Client: One arginine on a helix of human alsin (ALS2) is surrounded by two aromatic rings and two carboxylates from my antibody Fv. How does the rest of the site look?

Target: GYIASLHELATTERRFYSKLSDIKSQILRPLLSLENLGTTTTVQLLQEVASRFSKLCYLIGQHGASLSSFLHGVKEARSLVILKHSSLFLDSYTEYCTSITNFLVMGGFQLLAKPAIDFLNKNQELLQDLSEVNDENTQLMEILNTLFFLPIRRLHNYAKVLLKLATCFEVASPEYQKLQDSSSCYECLALHLGRK

Starting Fv: VH: EVQLVESGAEVKKPGSSVKVSCKASGGTFRDYAISWVRQAPGQGPEWMGGIIPIFGSARYAPKFQGRVTITADDFAGTVYMELSSLRSEDTAMYYCARESYWEDYFDYWGKGTTVTVSS VL: QSVLTQPPSVSAAPGQKVTISCSGSSSNIGEKYVSWYQQLPGTAPKLLIYDNKYRPSGIPDRFSGSKSGTSATLGITGLQTGDEANYYCGTWDSSLSAGYVFGGGTKLTVL

Computed backbone of the complex, before any changes:
């Protein structure tokens, strides 16, 4: 029912936040702290990725915390932040995915300097764990691609949970229509970003 | 360019309360953590607490827990800080500051507003 | 008393170099990223260094930062009279239930 779907959203958001937080603290911040990272252009593109990743991570963490508070109070579905402020979420995901796509199109992680490549190789088991890639033969660059595109998978999950929430309301109700429309927006964005 | 603007200077009596506001111009700040930082004359800055307007929940430094209330008007894009039971030690410059998404520093600061507590 | 300890003042002539120290503990500088803020007379603080050593856009490279153990250092080379200001370190402190702490400040005088 309604409460069960909210618990699902809250639980999965906290799990997603934990994963993003680990990527930020264990991979991105140490990587960007290295003395020699690469050419000026490569470094600028990676810094933009990190900036947009950090904004997204921050948004997801705050959303997870707000859902815990939301569950303790009796709140209307229309006050859910992913509905009320959906453009913020959609824009943050779009900005991040654009930044990682730009970085990868220009050569990506392969153009980093040796100390950066060595850091990534040294952390390959952690990267594989975080990316949830099960094939032990997967190459480092594929692991990195999978890892940094996890947010597209999360958009699909938002769309699914919003549909589950919608089923808790009458089809003719304004709540049903808002939840259905929002689910369609998140799914449409996920498909658009996935083609890139 | 983002600019943060606090409300005007205030003179208050001991025991009263003060409420100051902070509004962004040249951009949005509803999805950023906005902190309140005060600085007494001749002293260093002191973090009081902060809020992200769209989420509405505030965090407070332990020193100010129970005396400070930080709120936001999401529609107006305005953050408020109310400090109660004012004492002469509360005389200071009060700044709003925007937290970076790295969460470790304040990248934009308001010009500050003076609160003077005198009998 | 500040959680982060800075010398109250430093001075040097134009063109010279100074360093400003910031001493903390394992619950702050030891495990968190350090930032530095410049406060010119009569103005609000301004971010000078973030993540221990990086400069925001517009900050010249004669400003540098470093961290070792539970201490951080701000370096300023090629001193100019316009650098005369108060300088504050800042970081999160886990012992204060995620509270942000600043140093007491260092007044730089350019003679």
């Amino acid at each position: 029912g309604y409460i069960a779907s909210l618990h699902e959203l809250a639980t999965t958001e906290r799990r997603f936040y934990s994963k993003l937080s680990d990527i930020k603290s264990q991979i991105l911040r140490p990587l960007l702290s290295l003395e020699n990272l690469g050419t000026t252009t490569t470094v600028q593109l990676l810094q933009e990725v990190a900036s947009r990743f950090s904004k997204l991570c921050y948004l997801i963490g705050q959303h997870g915390a707000s859902l815990s508070s939301f569950l303790h109070g009796v709140k209307e579905a229309r006050s859910l932040v992913i509905l009320k402020h959906s453009s913020l979420f959609l824009d943050s995901y779009t900005e991040y995915c654009t930044s990682i796509t730009n970085f990868l199109v220009m050569g990506g992680f392969q153009l980093l300097a040796k100390p950066a490549i060595d850091f990534l190789n040294k952390n390959q088991e952690l990267l594989q764990d975080l990316s949830e890639v099960n094939d032990e033969n997967t190459q480092l660059m594929e692991i990195l691609n999978t890892l940094f595109f996890l947010p597209i998978r999360r958009l699909h999950n938002y769309a699914k949970v919003l549909l589950k929430l919608a089923t808790c309301f009458e089809v003719a109700s304004p709540e049903y229509q808002k939840l259905q429309d929002s689910s369609s927006c998140y799914e449409c964005l996920a498909l658009h970003l996935g083609r890139k | 360019e983002v600019q943060l603007v606090e409300s005007g200077a205030e003179v208050k009596k001991p025991g009263s309360s003060v409420k100051v506001s902070c509004k962004a111009s040249g951009g949005t700040f509803r999805d950023y953590a906005i902190s309140w930082v005060r600085q007494a004359p001749g002293q260093g800055p002191e973090w009081m607490g902060g809020i992200i307007p769209i989420f509405g929940s505030a965090r407070y430094a332990p020193k100010f827990q129970g005396r400070v209330t930080i709120t936001a008007d999401d529609f107006a894009g305005t953050v408020y800080m109310e400090l109660s039971s004012l004492r002469s030690e509360d005389t200071a410059m009060y700044y709003c500051a925007r937290e970076s998404y790295w969460e470790d520093y304040f990248d934009y600061w308001g010009k500050g507003t003076t609160v003077t507590v005198s009998s | 008393q500040s959680v982060l300890t800075q010398p109250p003042s430093v001075s040097a002539a134009p063109g010279q170099k100074v360093t400003i120290s910031c001493s903390g503990s394992s619950s702050n500088i030891g495990e968190k990223y350090v930032s530095w803020y410049q406060q010119l007379p009569g103005t609000a603080p301004k971010l000078l260094i973030y993540d221990n050593k990086y400069r925001p856009s517009g900050i010249p490279d004669r400003f540098s930062g470093s961290k070792s153990g539970t201490s951080a250092t701000l370096g300023i080379t090629g001193l100019q009279t316009g650098d005369e200001a108060n300088y504050y370190c800042g970081t999160w402190d886990s012992s204060l239930s995620a509270g942000y702490v600043f140093g007491g400040g260092t007044k730089l005088t350019v003679l």

Consultant: That is R29, which meets heavy W102, light Y33, heavy D104 and light D51. Heavy Y101 and heavy I52 lie against Y58, heavy F55 covers a patch around V81, and heavy D31 pairs with K55. Antibody residues are marked heavy or light and numbered sequentially along each chain; unmarked residues are alsin's. The structures and all effects on binding are a prediction model's plausible guesses, not measurements.

Client: The first mutant is heavy R30H/Y101E/E103Q. The arginine grazes H85, the tyrosine lies across S54, K55 and Y58, and the glutamate touches Y58. Is predicted binding diminished?

Consultant: Yes, greatly. No reliable pose emerges. Replacing a well-packed ring with a carboxylate is probably costly, but the three substitutions cannot be separated.

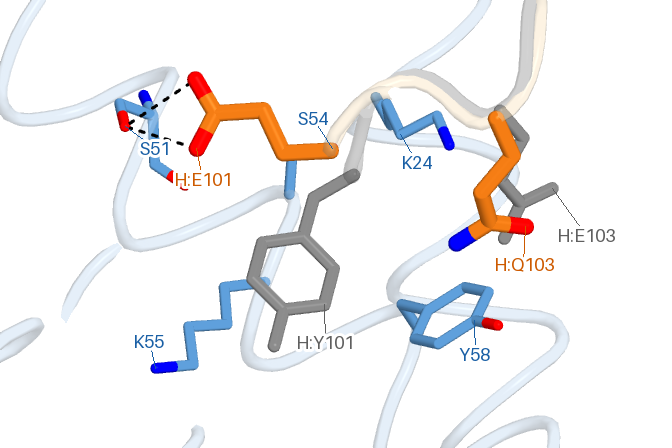
Heavy Y101E/E103Q beside K24, S51, S54, K55 and Y58, with old side chains gray, new ones orange and target residues blue. Dashes in these pictures mark polar contacts in a single prediction; the text follows the consensus of the predictions, so the two can differ.

Client: Take heavy R59K with light S35H/Y54R. Only the tyrosine has steady contacts, resting on S33 and hydrogen bonding to the backbone of L32 and S33. Does this hurt or help predicted binding?

Consultant: It helps greatly, and this becomes the current lead. Light R54 only brushes L32 and Q47, and the other two make no lasting contact. Elsewhere, heavy R30 reaches L88, heavy D74 settles against H85, and heavy Y101 gains a backbone hydrogen bond to S54, while heavy E103 leaves Y58 and heavy D104 loses its R29 salt bridge. The Fv may sit better overall, though no single substitution can be credited.

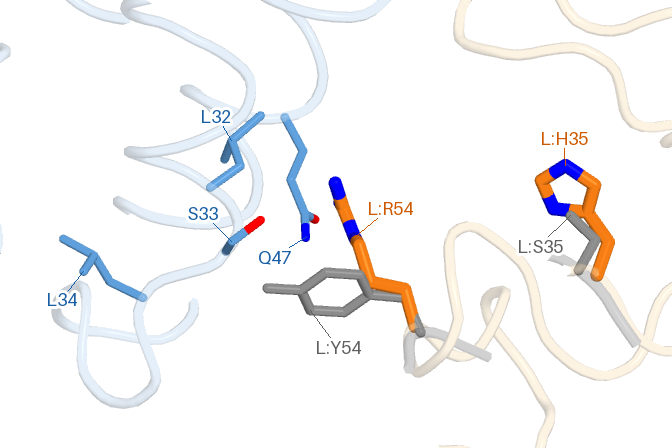
Light S35H/Y54R with target L32, S33, L34 and Q47.

Client: Heavy I54S/F55R replaces an isoleucine touching V81 and H85 and a phenylalanine touching Q62, H63, V81 and F89. Is it a predicted upgrade over the current lead?

Consultant: No, a steep downgrade, with no dependable pose. This partly nonpolar patch probably wants hydrophobic cover, which a small hydroxyl and a charged group supply poorly.

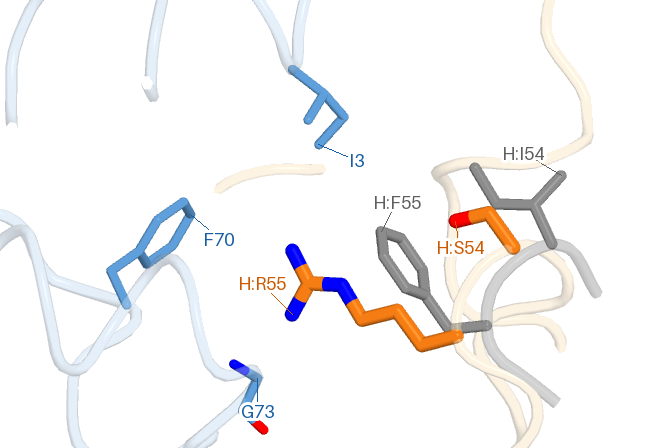
Heavy I54S/F55R with target I3, F70 and G73, the old binder laid onto the new pose.

Client: Heavy I34 has no steady contact with alsin. Is modelled binding diminished in heavy I34F?

Consultant: Yes, sharply, and the Fv cannot be placed with confidence. Contacts don't explain it. This position usually faces the domain's core, where a larger ring could distort CDR-H1.

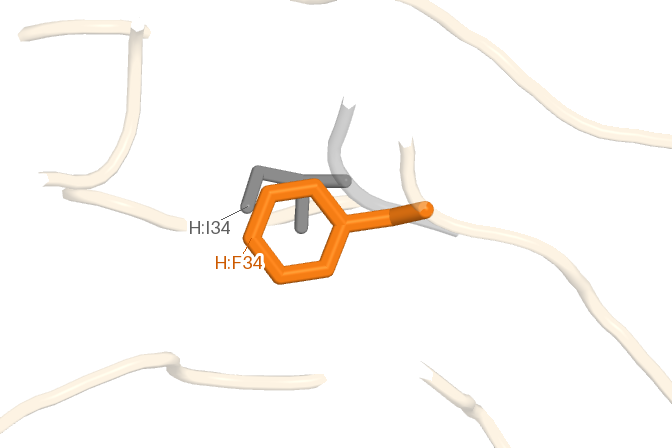
Heavy I34F, with no target residue close enough to draw.

Client: Heavy S100Q comes with light H35S, and neither old residue engages alsin. Say whether the pair hurts or helps.

Consultant: It hurts predicted binding badly, leaving the pose uncertain. Glutamine might crowd CDR-H3 just ahead of heavy Y101 and heavy W102, but its effect is not isolated.

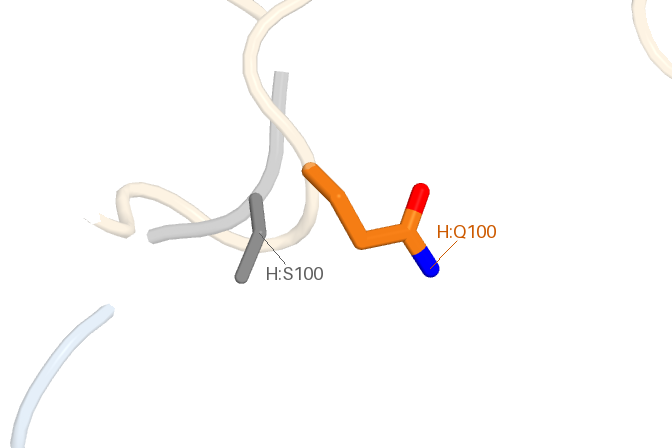
Heavy S100Q, with no target residue in drawing range.

Client: Heavy F106M/Y108V with light H35S also changes residues lacking steady target contacts. Is that an upgrade?

Consultant: Yes, a predicted upgrade, and the current lead now carries all three. The new side chains stay off alsin, but heavy W102 gains a backbone hydrogen bond to R29. Repacking the base of CDR-H3 may adjust its tip. Light S35 is acceptable here, which casts more suspicion on heavy S100Q in the previous mutant.

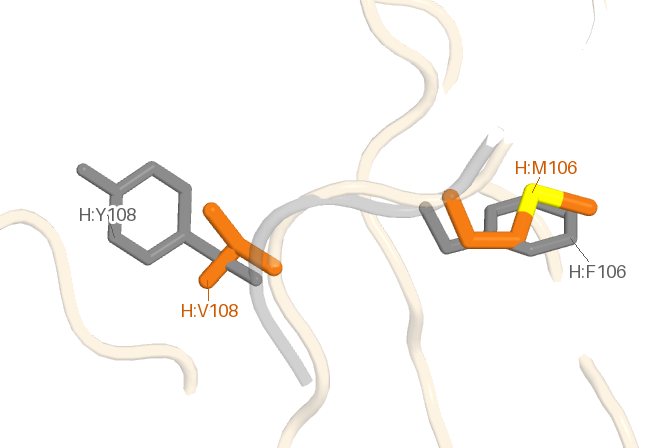
Heavy F106M/Y108V, with no target residue near enough to show.

Client: Heavy D31 forms a salt bridge with K55. Is binding diminished in heavy D31E?

Consultant: No, it is predicted to be about the same, so the current lead stays. The longer side chain keeps the bridge and rests against K55 and L88, and light R54 hydrogen bonds to the L32 backbone. Losses may offset this: heavy R30 leaves L88, heavy F55 leaves F89, and heavy Y101 drops its hydrogen bond to S54.

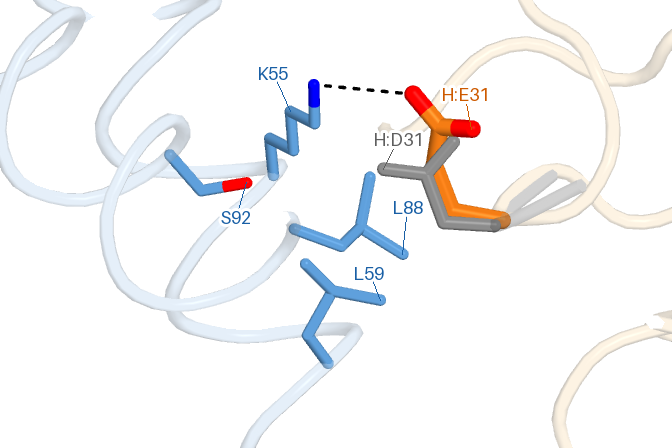
Heavy D31E with target K55, L59, L88 and S92.

Client: Heavy D31E/V108Y changes that same K55 partner plus a valine lying off the target. Does it hurt or help?

Consultant: Neither, by prediction, and it is not kept. The glutamate again bridges to K55 and touches L88, while the tyrosine makes no steady contact. The resemblance to heavy D31E alone suggests that heavy position 108 accepts either residue.

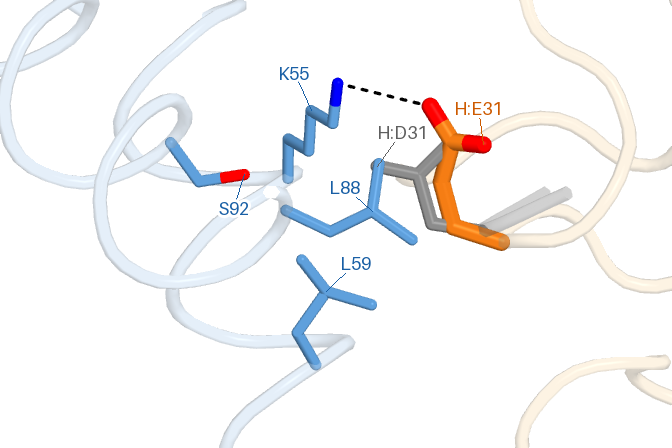
Heavy D31E in the double mutant, with target K55, L59, L88 and S92.

Client: Light D51 makes a salt bridge with R29. Is light D51Q an upgrade?

Consultant: No, it is a large predicted downgrade. Glutamine finds no steady partner, and far across the interface heavy R30 and heavy I54 both lose L88. A neutral amide cannot replace the charge pairing with R29, which probably helps position the whole Fv.

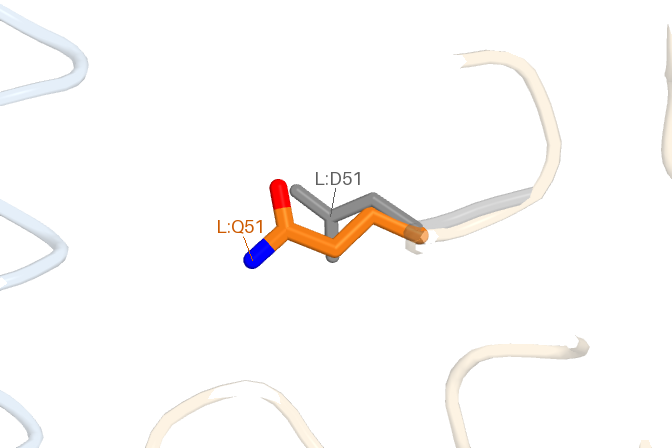
Light D51Q, the old binder laid onto the new pose, with no target residue close enough to draw.

Client: In heavy E103M/M106F/V108Y, the glutamate being replaced grazes K24, and the other two lie off alsin. Is computed binding diminished?

Consultant: Yes, severely. Heavy M103 reaches Y58, but heavy W102 loses its backbone hydrogen bond to R29 and heavy F55 loses F89. The restored rings stay off the target. Since heavy V108Y looks harmless, the likelier causes are heavy E103M, heavy M106F or both.

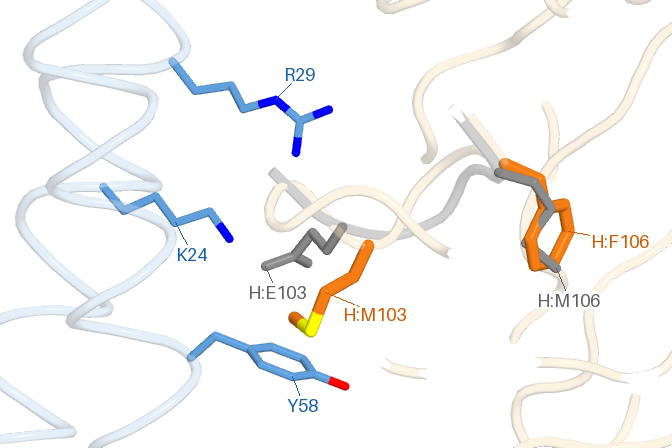
Heavy E103M/M106F with target K24, R29 and Y58.

Client: Heavy Y32W/E103G/V108Y changes that same glutamate by K24 and two residues without steady contacts. Does it hurt or help?

Consultant: It helps predicted binding and becomes the current lead. Heavy G103 only skims R29, neither new ring engages alsin, and light R54 gains a hydrogen bond to the L32 backbone. Glycine may let CDR-H3 bend more comfortably, or tryptophan may brace the loops; the contacts don't decide it.

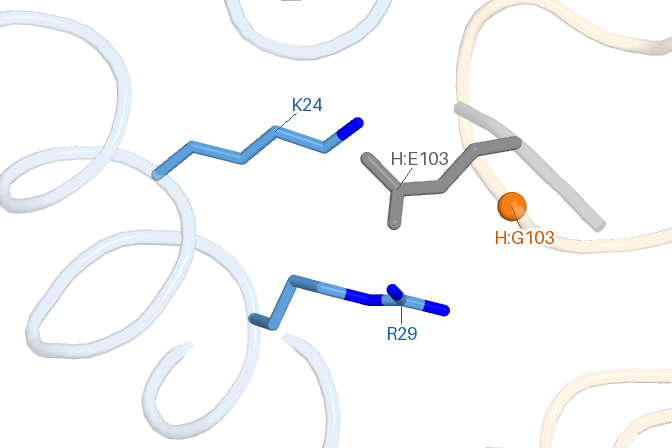
Heavy E103G with target K24 and R29.

Client: Heavy Y101 now lies on S54, K55 and Y58 and makes a backbone hydrogen bond to K24. Is heavy Y101V an upgrade?

Consultant: No, it is a predicted sideways move, and tyrosine stays. Valine keeps all those contacts, suggesting that a compact nonpolar side chain is enough here and the phenol ring is dispensable.

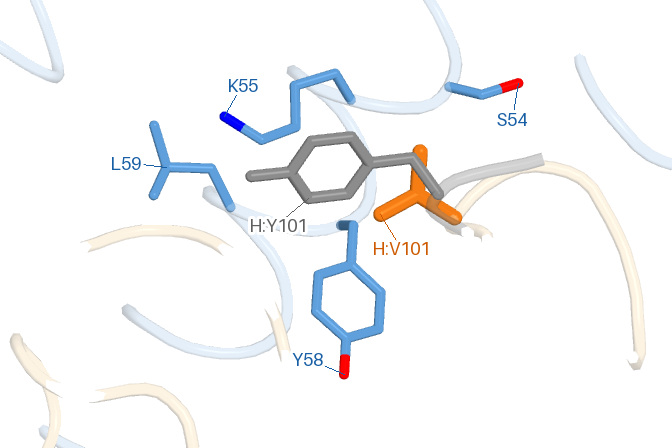
Heavy Y101V with target S54, K55, Y58 and L59.

Client: Light E31 has no steady partner on alsin. Is binding diminished in light E31N?

Consultant: No, it is expected to be about equal, and the current lead is unchanged. Asparagine also stays off the target, so this charge seems to matter little.

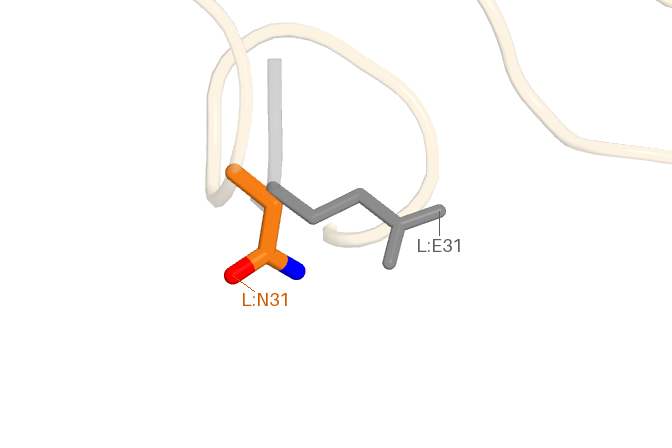
Light E31N, with no target residue in drawing range.

Client: Heavy D31E/R98K changes the aspartate paired with K55 and an arginine with no lasting target contact. Say whether it hurts or helps.

Consultant: It helps slightly in the prediction, and both substitutions join the current lead. Heavy E31 keeps the salt bridge and lies against K55 and L88, while heavy K98 stays off alsin. Light R54 trades its hydrogen bond to L32 for packing. Because heavy D31E is neutral in an earlier background, the lysine may contribute indirectly, but the background has changed too.

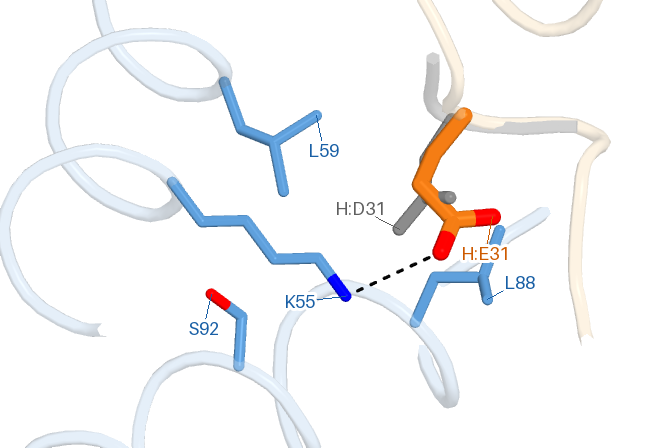
Heavy D31E beside target K55, L59, L88 and S92.

Client: Heavy I52 sits against Y58 and Q62. Is heavy I52W an upgrade?

Consultant: No, it is a large downgrade in predicted binding. Tryptophan keeps both contacts and adds L59, and CDR-H3 gains polar contacts with Y58 and R29. However, heavy R30, heavy E31 and heavy A33 lose their packing against L88, K55 and Y58 respectively. The bulky ring probably pushes CDR-H1 out of place, at a cost the new contacts don't repay.

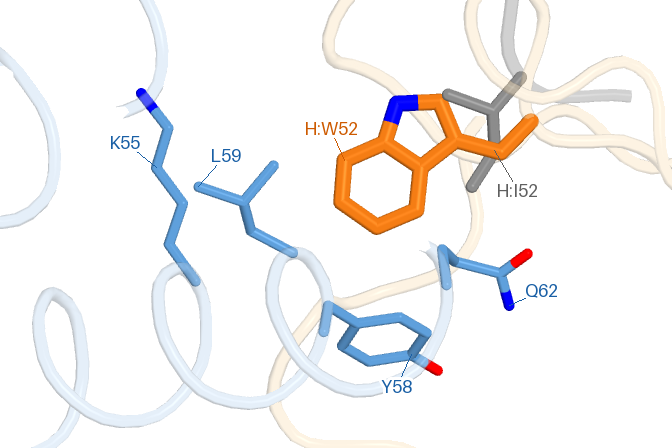
Heavy I52W with target K55, Y58, L59 and Q62.

Client: Which design is best overall?

Consultant: The one carrying heavy D31E/Y32W/R59K/R98K/E103G/F106M and light Y54R. It is predicted to bind far better than the start, with a confidently modelled interface.

Final Fv: VH: EVQLVESGAEVKKPGSSVKVSCKASGGTFREWAISWVRQAPGQGPEWMGGIIPIFGSAKYAPKFQGRVTITADDFAGTVYMELSSLRSEDTAMYYCAKESYWGDYMDYWGKGTTVTVSS VL: QSVLTQPPSVSAAPGQKVTISCSGSSSNIGEKYVSWYQQLPGTAPKLLIYDNKRRPSGIPDRFSGSKSGTSATLGITGLQTGDEANYYCGTWDSSLSAGYVFGGGTKLTVL

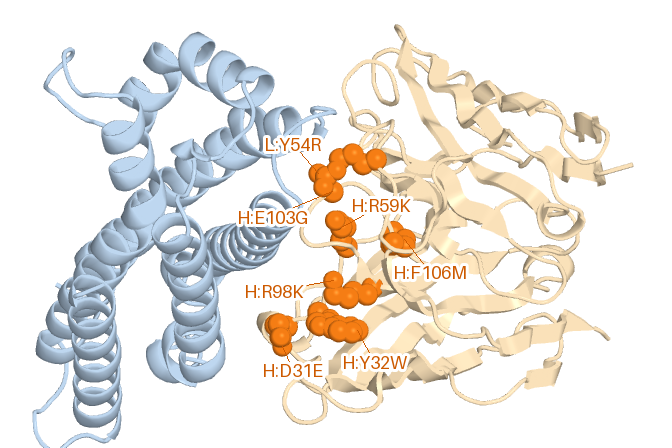
The whole final complex, with alsin pale blue, the Fv pale orange and side chains that differ from the start as orange spheres.

Client: So what does alsin want from a binder?

Consultant: The predictions favor an acid at light 51 for R29, with light Y33 and heavy W102 flanking that arginine, though neither ring is varied here. They favor hydrophobic cover from heavy I54 and heavy F55 around V81, and a moderately sized residue such as heavy I52 against Y58. Heavy 101 takes tyrosine or valine, and heavy 31 takes either acid for K55. At the edges, heavy D74 meets K84 and H85, while light K53 and light R54 meet S33 and L32.

The predicted gains come from combined substitutions at or behind the rim, including glycine at heavy 103 and methionine at heavy 106, probably through better seating of the loops. The predictions argue against neutralizing light D51, adding bulk at heavy 34 or heavy 52 and, less certainly, enlarging heavy S100 or putting charge at heavy 55 or heavy 101.